# Designing a minibinder for NinG

How does a small helical protein grip a site built largely from loops? On the recombination protein NinG from Enterobacteriaceae, a cysteine-containing loop exposes backbone groups that need hydrogen-bond partners. Around them, nonpolar side chains sit close to charged ones on neighbouring helices, so a binder has to cover oily surface without stranding polar groups.

Target sequence: MHKPTQRRCKICRAKFTPQFENHRWCCQEHGAEFALLELGKKKEKQRQEKAKKERAAWRKRKAAVKPLSHWEDLTQRVVNDYIRERDHDLPCISCGTWITVRWEAGHFRSRGAASHLRYNEDNIHKQCHRCNDELSSNAIPYRIGLVEKIGPERVEALENNNKPHRFTREELESIRRHYSALRRALLKKREAA

Starting binder, 63 residues: DVERLLREFRRALRRRDVAAAKRVQSRLAEFFHAGEQGGSPDDWREYFRLRRELWRLVREQRS

This is the structural model for those sequences.
Amino acid sequence: MHKPTQRRCKICRAKFTPQFENHRWCCQEHGAEFALLELGKKKEKQRQEKAKKERAAWRKRKAAVKPLSHWEDLTQRVVNDYIRERDHDLPCISCGTWITVRWEAGHFRSRGAASHLRYNEDNIHKQCHRCNDELSSNAIPYRIGLVEKIGPERVEALENNNKPHRFTREELESIRRHYSALRRALLKKREAA
Amino acid sequence: DVERLLREFRRALRRRDVAAAKRVQSRLAEFFHAGEQGGSPDDWREYFRLRRELWRLVREQRS
Repeated sequence: MHKPTQRRCKICRAKFTPQFENHRWCCQEHGAEFALLELGKKKEKQRQEKAKKERAAWRKRKAAVKPLSHWEDLTQRVVNDYIRERDHDLPCISCGTWITVRWEAGHFRSRGAASHLRYNEDNIHKQCHRCNDELSSNAIPYRIGLVEKIGPERVEALENNNKPHRFTREELESIRRHYSALRRALLKKREAA
Repeated sequence: DVERLLREFRRALRRRDVAAAKRVQSRLAEFFHAGEQGGSPDDWREYFRLRRELWRLVREQRS
């Protein structure tokens, strides 16, 4: 002798034998109460989805009115984070110190003088706070260190690259995606080592 | 004293003692942060030569 399959009423938790696949209540009164609760859940879910869509639309409109410089600065932060991770085990490119209050990502050719190179990996290297901020990038030792790190041919290529370029919002977004992914990969590799 | 630190730097590199070489290089960097008057022109030339050697050694250990 086997027992029929039973479910618990969603309203009172009493066991009952379901008569159909979606039978979730033990009696007619609790069936009506269950229907009201399900309608309320559906309305609340719809309200939450609408609010989520409206917030996303508002953020998109707000982002669309931001100046290009906002996206340039955001992109520079993402690239600089990658550079510091790439160079994690290296000293300051300029003075060679291994100790600083803060590590920076310093540009060989400045963003002001060579804006077309501001996201170029060969143009950005880990630098101690003092060389970067207090010594205005410490350019002469920077070049010496850079030649040792990447070779004279690549340094000369940076010095001779004067082709202007304005980055579009789409290019900046692509650069951010690329370097964010590279940084995550470097972090994962270092943790596995 | 810059000359003493340069001797320590050379000795650490000959031993391939990367940790010691890094410590000495950071101490030498403080003299060069204090301005170009931290050492003689010969001291600067020797510093850059030893920095190249340490860079090579660090790259070898990473590979």

All structures and binding effects here are computed, and none is measured. Each candidate is made from the current lead, initially the starting binder, and compared with it. Substitutions are always in the binder.

## 1. Q25D + F48Q + R62F

Q25 hydrogen-bonds to target G96 and W98, F48 packs against target I144, and R62 grazes target L90. Does Q25D + F48Q + R62F improve or worsen predicted binding?

Result: It worsens it, and no reliable pose emerges. Aspartate is shorter and cannot donate glutamine's hydrogen bonds, while Q48 offers I144 a polar partner. Either could contribute.

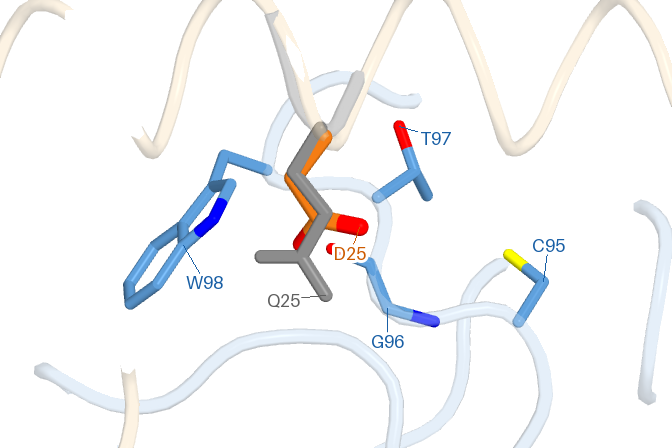
Q25D is overlaid on the earlier pose near target G96 and W98, with the old side chain gray, the new one orange and target residues blue. In every panel, a dashed line is a polar contact in that particular model; the text follows the consensus of the predictions, so the two can differ.

## 2. S26M + H33L + W55Q

S26 hydrogen-bonds to the target's W98 backbone, H33 rests on target C95 and R130, and W55 covers target L90, P91 and K149. Does this variant weaken or strengthen the modelled association?

Result: It weakens it, leaving the binder's placement uncertain. Losing the serine hydroxyl or either ring might be responsible.

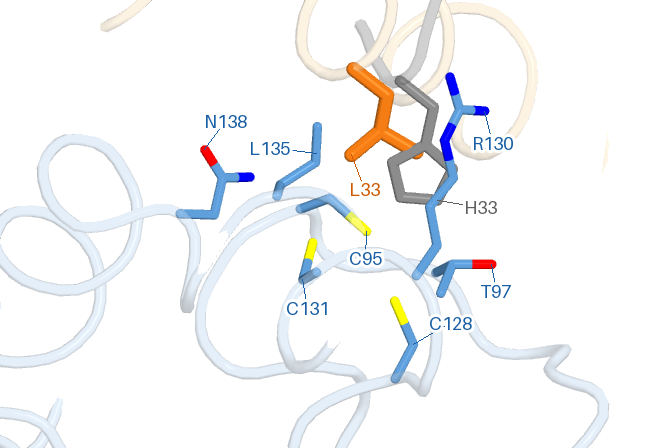
H33L is shown with target C95, R130 and C131.

## 3. K22Y

K22 lies against target W98. What verdict does K22Y earn?

Result: Unfavourable; predicted binding goes down, with no dependable pose. A flexible lysine may fit along the indole ring more easily than a rigid tyrosine.

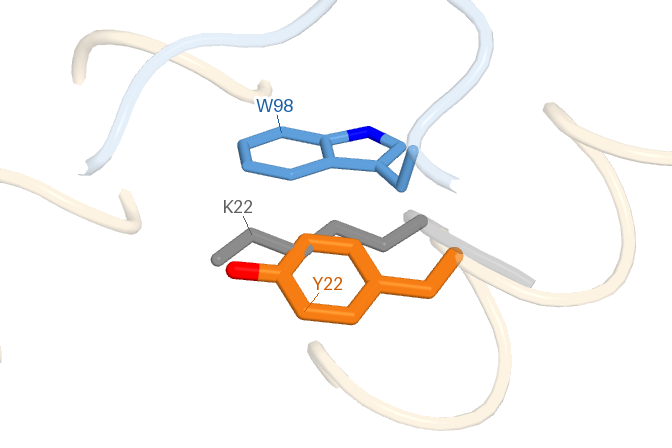
K22Y is shown with target W98.

## 4. K22R + R52Q

K22 contacts target W98, and R52 forms a salt bridge with target E148. Does computed binding rise after K22R + R52Q?

Result: No, it falls, and the model cannot settle on a pose. Position 22 keeps its charge, so the lost ion pair at 52 is a plausible cause, though it is not tested alone.

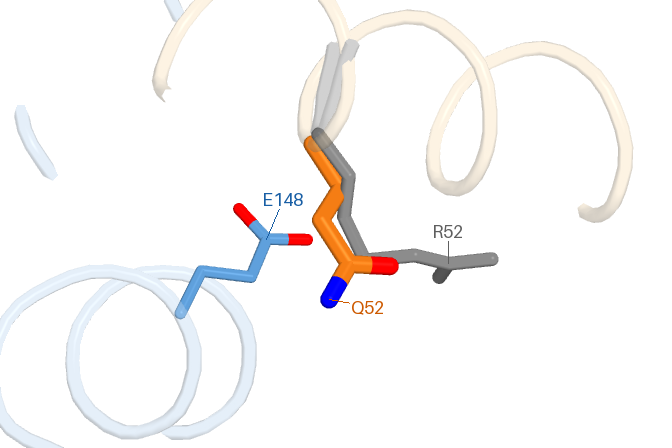
R52Q is shown with target E148.

## 5. H33E

H33 sits against target C95 and R130. Does H33E improve or worsen predicted binding?

Result: It worsens it, and the docking is uncertain. Glutamate could in principle pair with R130, but that apparently cannot replace the way histidine fits beside C95.

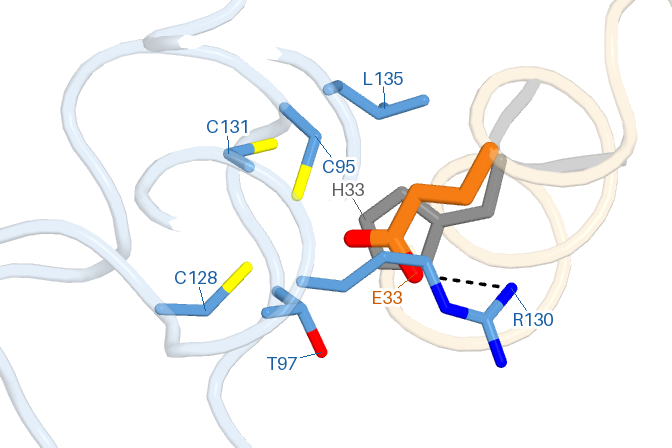
H33E is shown with target C95, R130 and C131.

## 6. E30L + F48D + R59Q

E30 pairs with target R130, F48 contacts target I144, and R59 brushes target E148. Do these substitutions weaken or strengthen the modelled association?

Result: They weaken it, with no trustworthy pose. A carboxylate facing nonpolar I144 is a likely liability, although the other changes may share the blame.

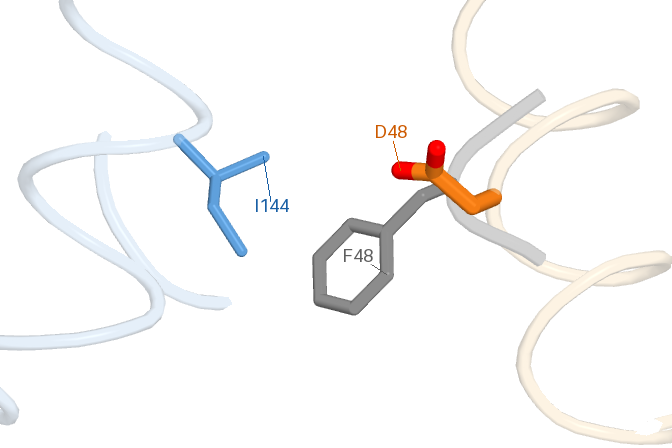
F48D is shown with target I144.

## 7. W55L

W55, on the binder's third helix, spans target L90, P91 and K149. What is the verdict on W55L?

Result: Favourable; predicted binding goes up sharply, and this candidate becomes the current lead. L55 packs against P91, giving up the other contacts. Tryptophan may be too bulky here, whereas leucine stays nonpolar and could let the helix seat better.

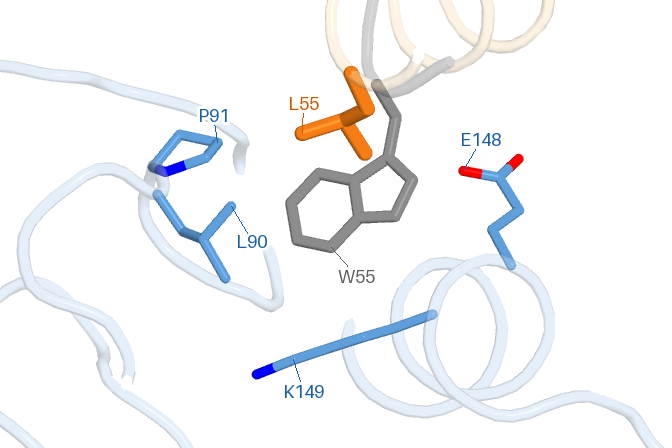
W55L is shown with target L90, P91 and K149.

## 8. H33Y + E60R

H33 touches target C95 and R130, while E60 has no persistent partner on the target. Does computed binding rise after H33Y + E60R?

Result: No, it falls. Y33 keeps C95 but trades R130 for target P141, and binder F32 loses its packing on C95 and P141. R60 stays clear of the target. The larger ring may displace its neighbour.

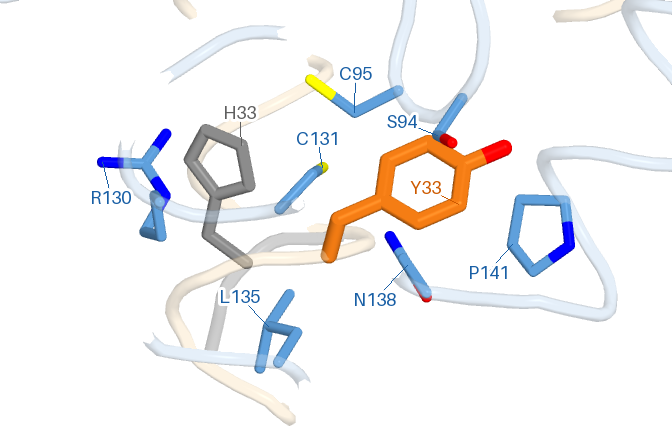
H33Y is shown with target C95, R130 and P141.

## 9. K22R + R51V + R52E

K22 rests on target W98, R51 hydrogen-bonds to the target's S94 backbone, and both R51 and R52 pair with target E148. Does this set improve or worsen predicted binding?

Result: It worsens it greatly. The new side chains only skim the target, and the binder shifts. Its W44 gains packing on target C95, P141 and I144, while its Q25, S26 and A29 lose loop contacts. Replacing the salt bridges with a like charge near E148 probably contributes.

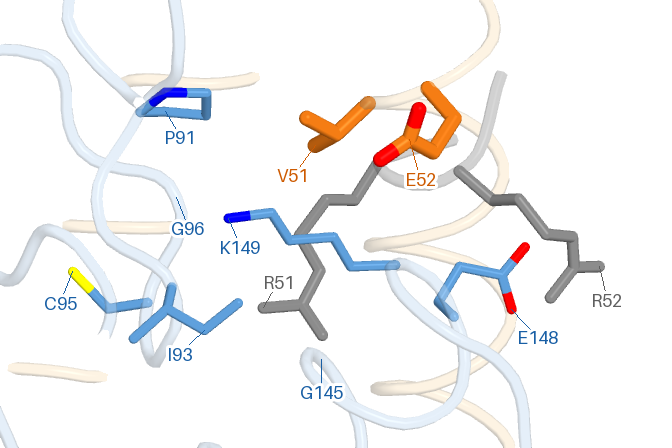
R51V and R52E are shown with target P91, E148 and K149.

## 10. R27E + R49E + R62A

R27 and R49 make no lasting target contact, and R62 just reaches target D89. Does this variant weaken or strengthen the modelled association?

Result: It does neither, and the current lead stays. None of the new residues engages the target, which suggests that charge reversals can be tolerated away from the interface.

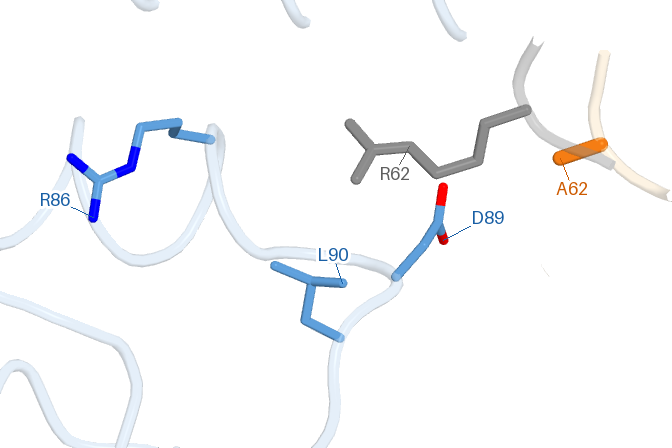
R62A is shown with target R86, D89 and L90.

## 11. A29N + H33D + F48H

A29 nestles against target C95 and T97, H33 against target C95 and R130, and F48 against target I144. What verdict does this combination earn?

Result: Unfavourable; predicted binding drops steeply, and no reliable pose remains. Each substitution makes a packing position more polar, and asparagine may also crowd the space that alanine fills.

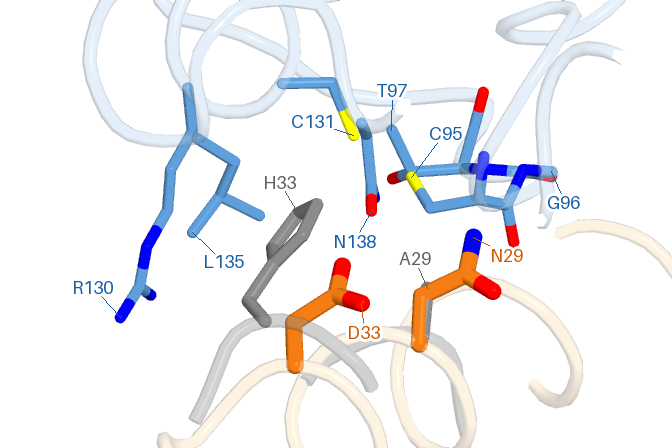
H33D and A29N are overlaid on the earlier pose near target C95, T97 and R130.

## 12. F32W + Y47K + R51N

F32 packs on target C95 and P141, and Y47 hydrogen-bonds to the C95 backbone. R51 engages the target's S94 backbone and E148. Does computed binding rise with these substitutions?

Result: No, it falls. K47 preserves the backbone bond, but W32 keeps only P141, and N51 merely grazes target P91 and W98. Binder Q25 also loses its hydrogen bond to W98. Asparagine probably lacks the reach and charge to stand in for arginine.

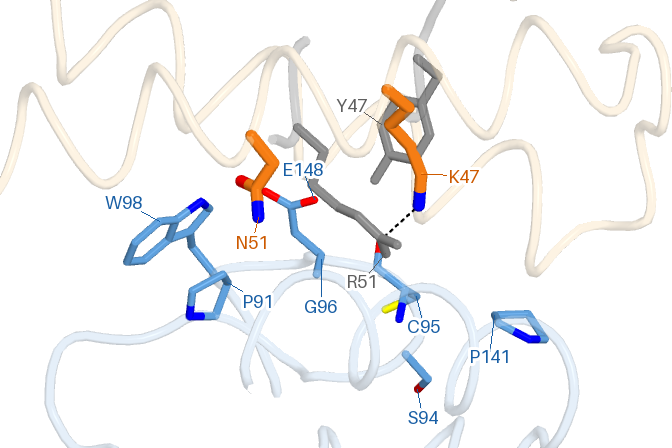
R51N and Y47K are shown with target S94, C95 and E148.

## 13. F32E + L54K + L55A

F32 covers target C95 and P141, L54 meets target W98, and L55 meets target P91. Does this set improve or worsen predicted binding?

Result: It worsens it severely, leaving the pose unresolved. Charging or trimming these side chains likely strips away hydrophobic packing, though their separate effects are unknown.

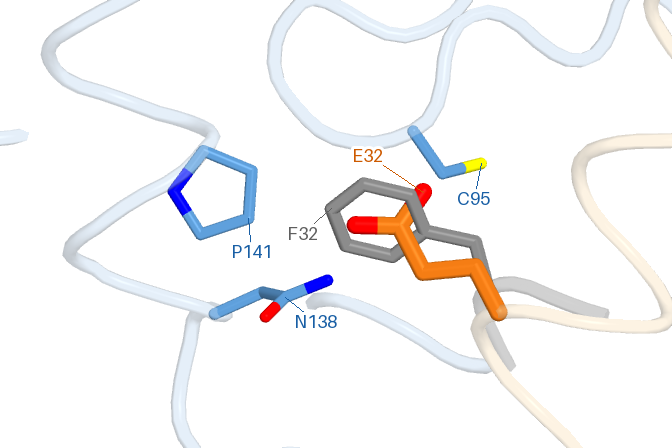
F32E is overlaid on the earlier pose near target C95, N138 and P141.

## 14. K22E + A34L + L54E

K22 and L54 both lie against target W98, while A34 has no regular target contact. Does this variant weaken or strengthen the modelled association?

Result: It weakens it greatly, with no credible pose. Carboxylates are poor partners for an indole face, which may explain the loss, but a role for L34 cannot be excluded.

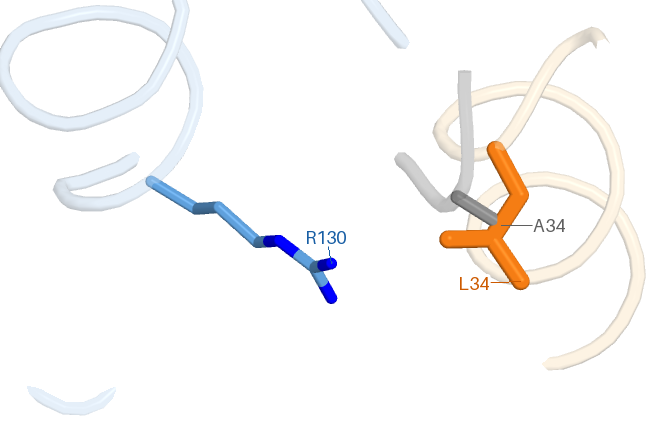
A34L is overlaid on the earlier pose near target R130.

## 15. R23L + R45Q + Y47A

R23 and R45 do not consistently touch the target, and Y47 hydrogen-bonds to the target's C95 backbone. What is the verdict on this combination?

Result: Favourable; predicted binding goes up, and all three substitutions enter the current lead. L23 brushes target I99, while Q45 and A47 stay clear. Binder R51 gains a hydrogen bond to the target's C92 backbone and packs on target G96. Removing the tyrosine may give this arginine room, although no candidate isolates that effect.

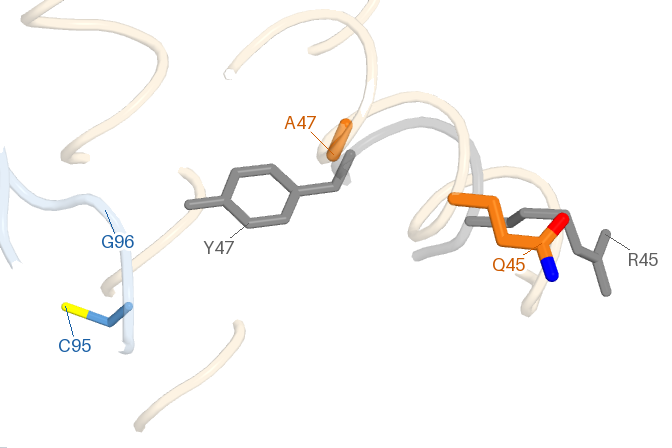
Y47A and R45Q are shown with target C95 and G96.

## 16. F31M + R59Q + E60R

F31, R59 and E60 all lack stable contacts with the target. Does computed binding rise after F31M + R59Q + E60R?

Result: No, it falls. The replacements make no stable contacts either, so the interface offers no explanation.

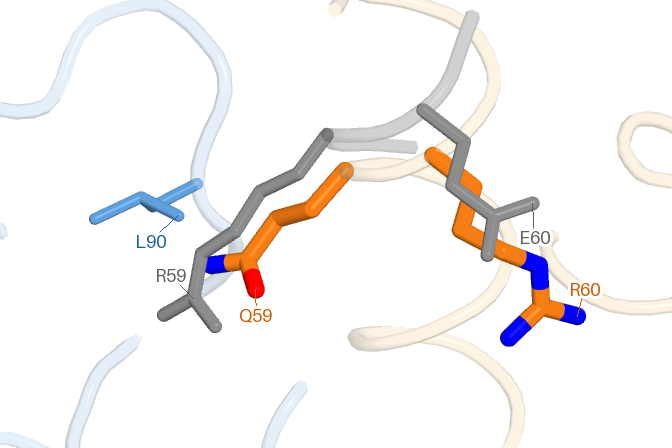
R59Q and E60R are shown with target L90.

## 17. F9L + F48L + V58I

F9, on the first helix, is clear of the target. F48 packs on target I144, and V58 lightly touches target D89 and W98. Does this set improve or worsen predicted binding?

Result: It improves it, and the candidate becomes the current lead. L9 remains off the interface, L48 retains I144, I58 packs against W98, and binder H33 gains target C131. Isoleucine's extra carbon may fill a gap, and leucine keeps position 48 nonpolar, unlike the earlier replacements there. The credit cannot be divided.

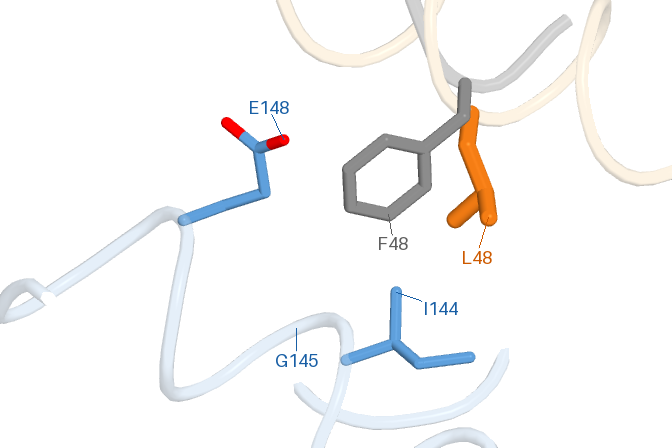
F48L is shown with target I144, G145 and E148.

## 18. E30D + W44Y

E30 forms a salt bridge with target R130, and W44 rests on target P141. Does E30D + W44Y weaken or strengthen the modelled association?

Result: It strengthens it, and both substitutions are kept. D30 loses the salt bridge, and Y44 only skims target P141 and I144. Binder Q25 stops packing on target G96, and binder H33 leaves target C131. These contact changes do not account for the gain.

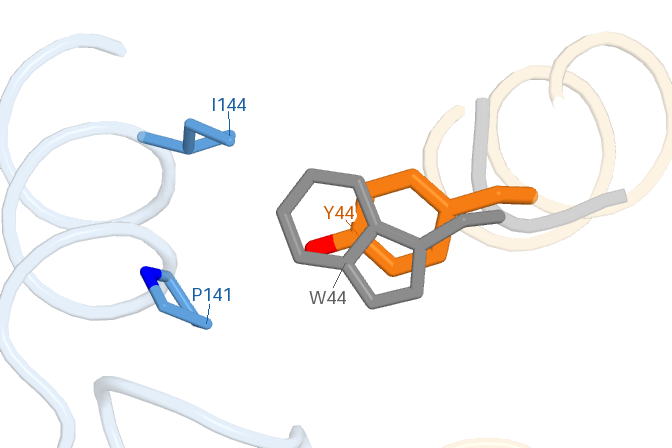
W44Y is shown with target P141 and I144.

## What does NinG want from a binder?

The best design overall is candidate 18, carrying F9L + R23L + E30D + W44Y + R45Q + Y47A + F48L + W55L + V58I. It has a confidently modelled interface and is predicted to bind far better than the start.

Final sequence: DVERLLRELRRALRRRDVAAAKLVQSRLADFFHAGEQGGSPDDYQEALRLRRELLRLIREQRS

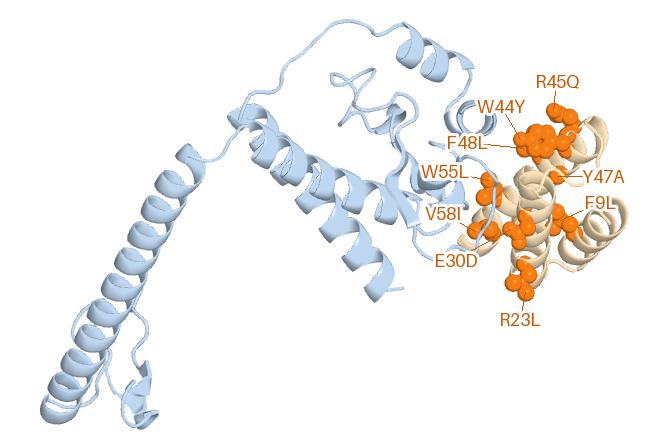
The whole final complex shows the target in pale blue and the binder in pale orange, with side chains that differ from the start as orange spheres.

The predictions favor medium-sized aliphatic side chains along the binder's third helix: L48 on target I144, L55 on target P91, and L54, L55 and I58 around target W98, which binder K22 and Q25 also contact. Leucine in place of tryptophan at 55 is the only gain traced to a single substitution.

They also favor hydrogen-bond donors facing the loop backbone, with binder Q25, S26 and R51 meeting target G96, W98 and C95, respectively. A small A29 and a histidine at 33 fit against target C95. Binder arginines 52 and 62 pair with target E148 and D89, although 62 tolerates alanine in an earlier lead. The binder's original E30 salt bridge and Y47 hydrogen bond appear dispensable.

The models argue against tyrosine at binder position 22, glutamate at 33 and tryptophan at 55. Less certainly, since the evidence comes from combined substitutions, they disfavor polar or charged residues at 32, 48 and 54, and removing the arginines at 51 and 52.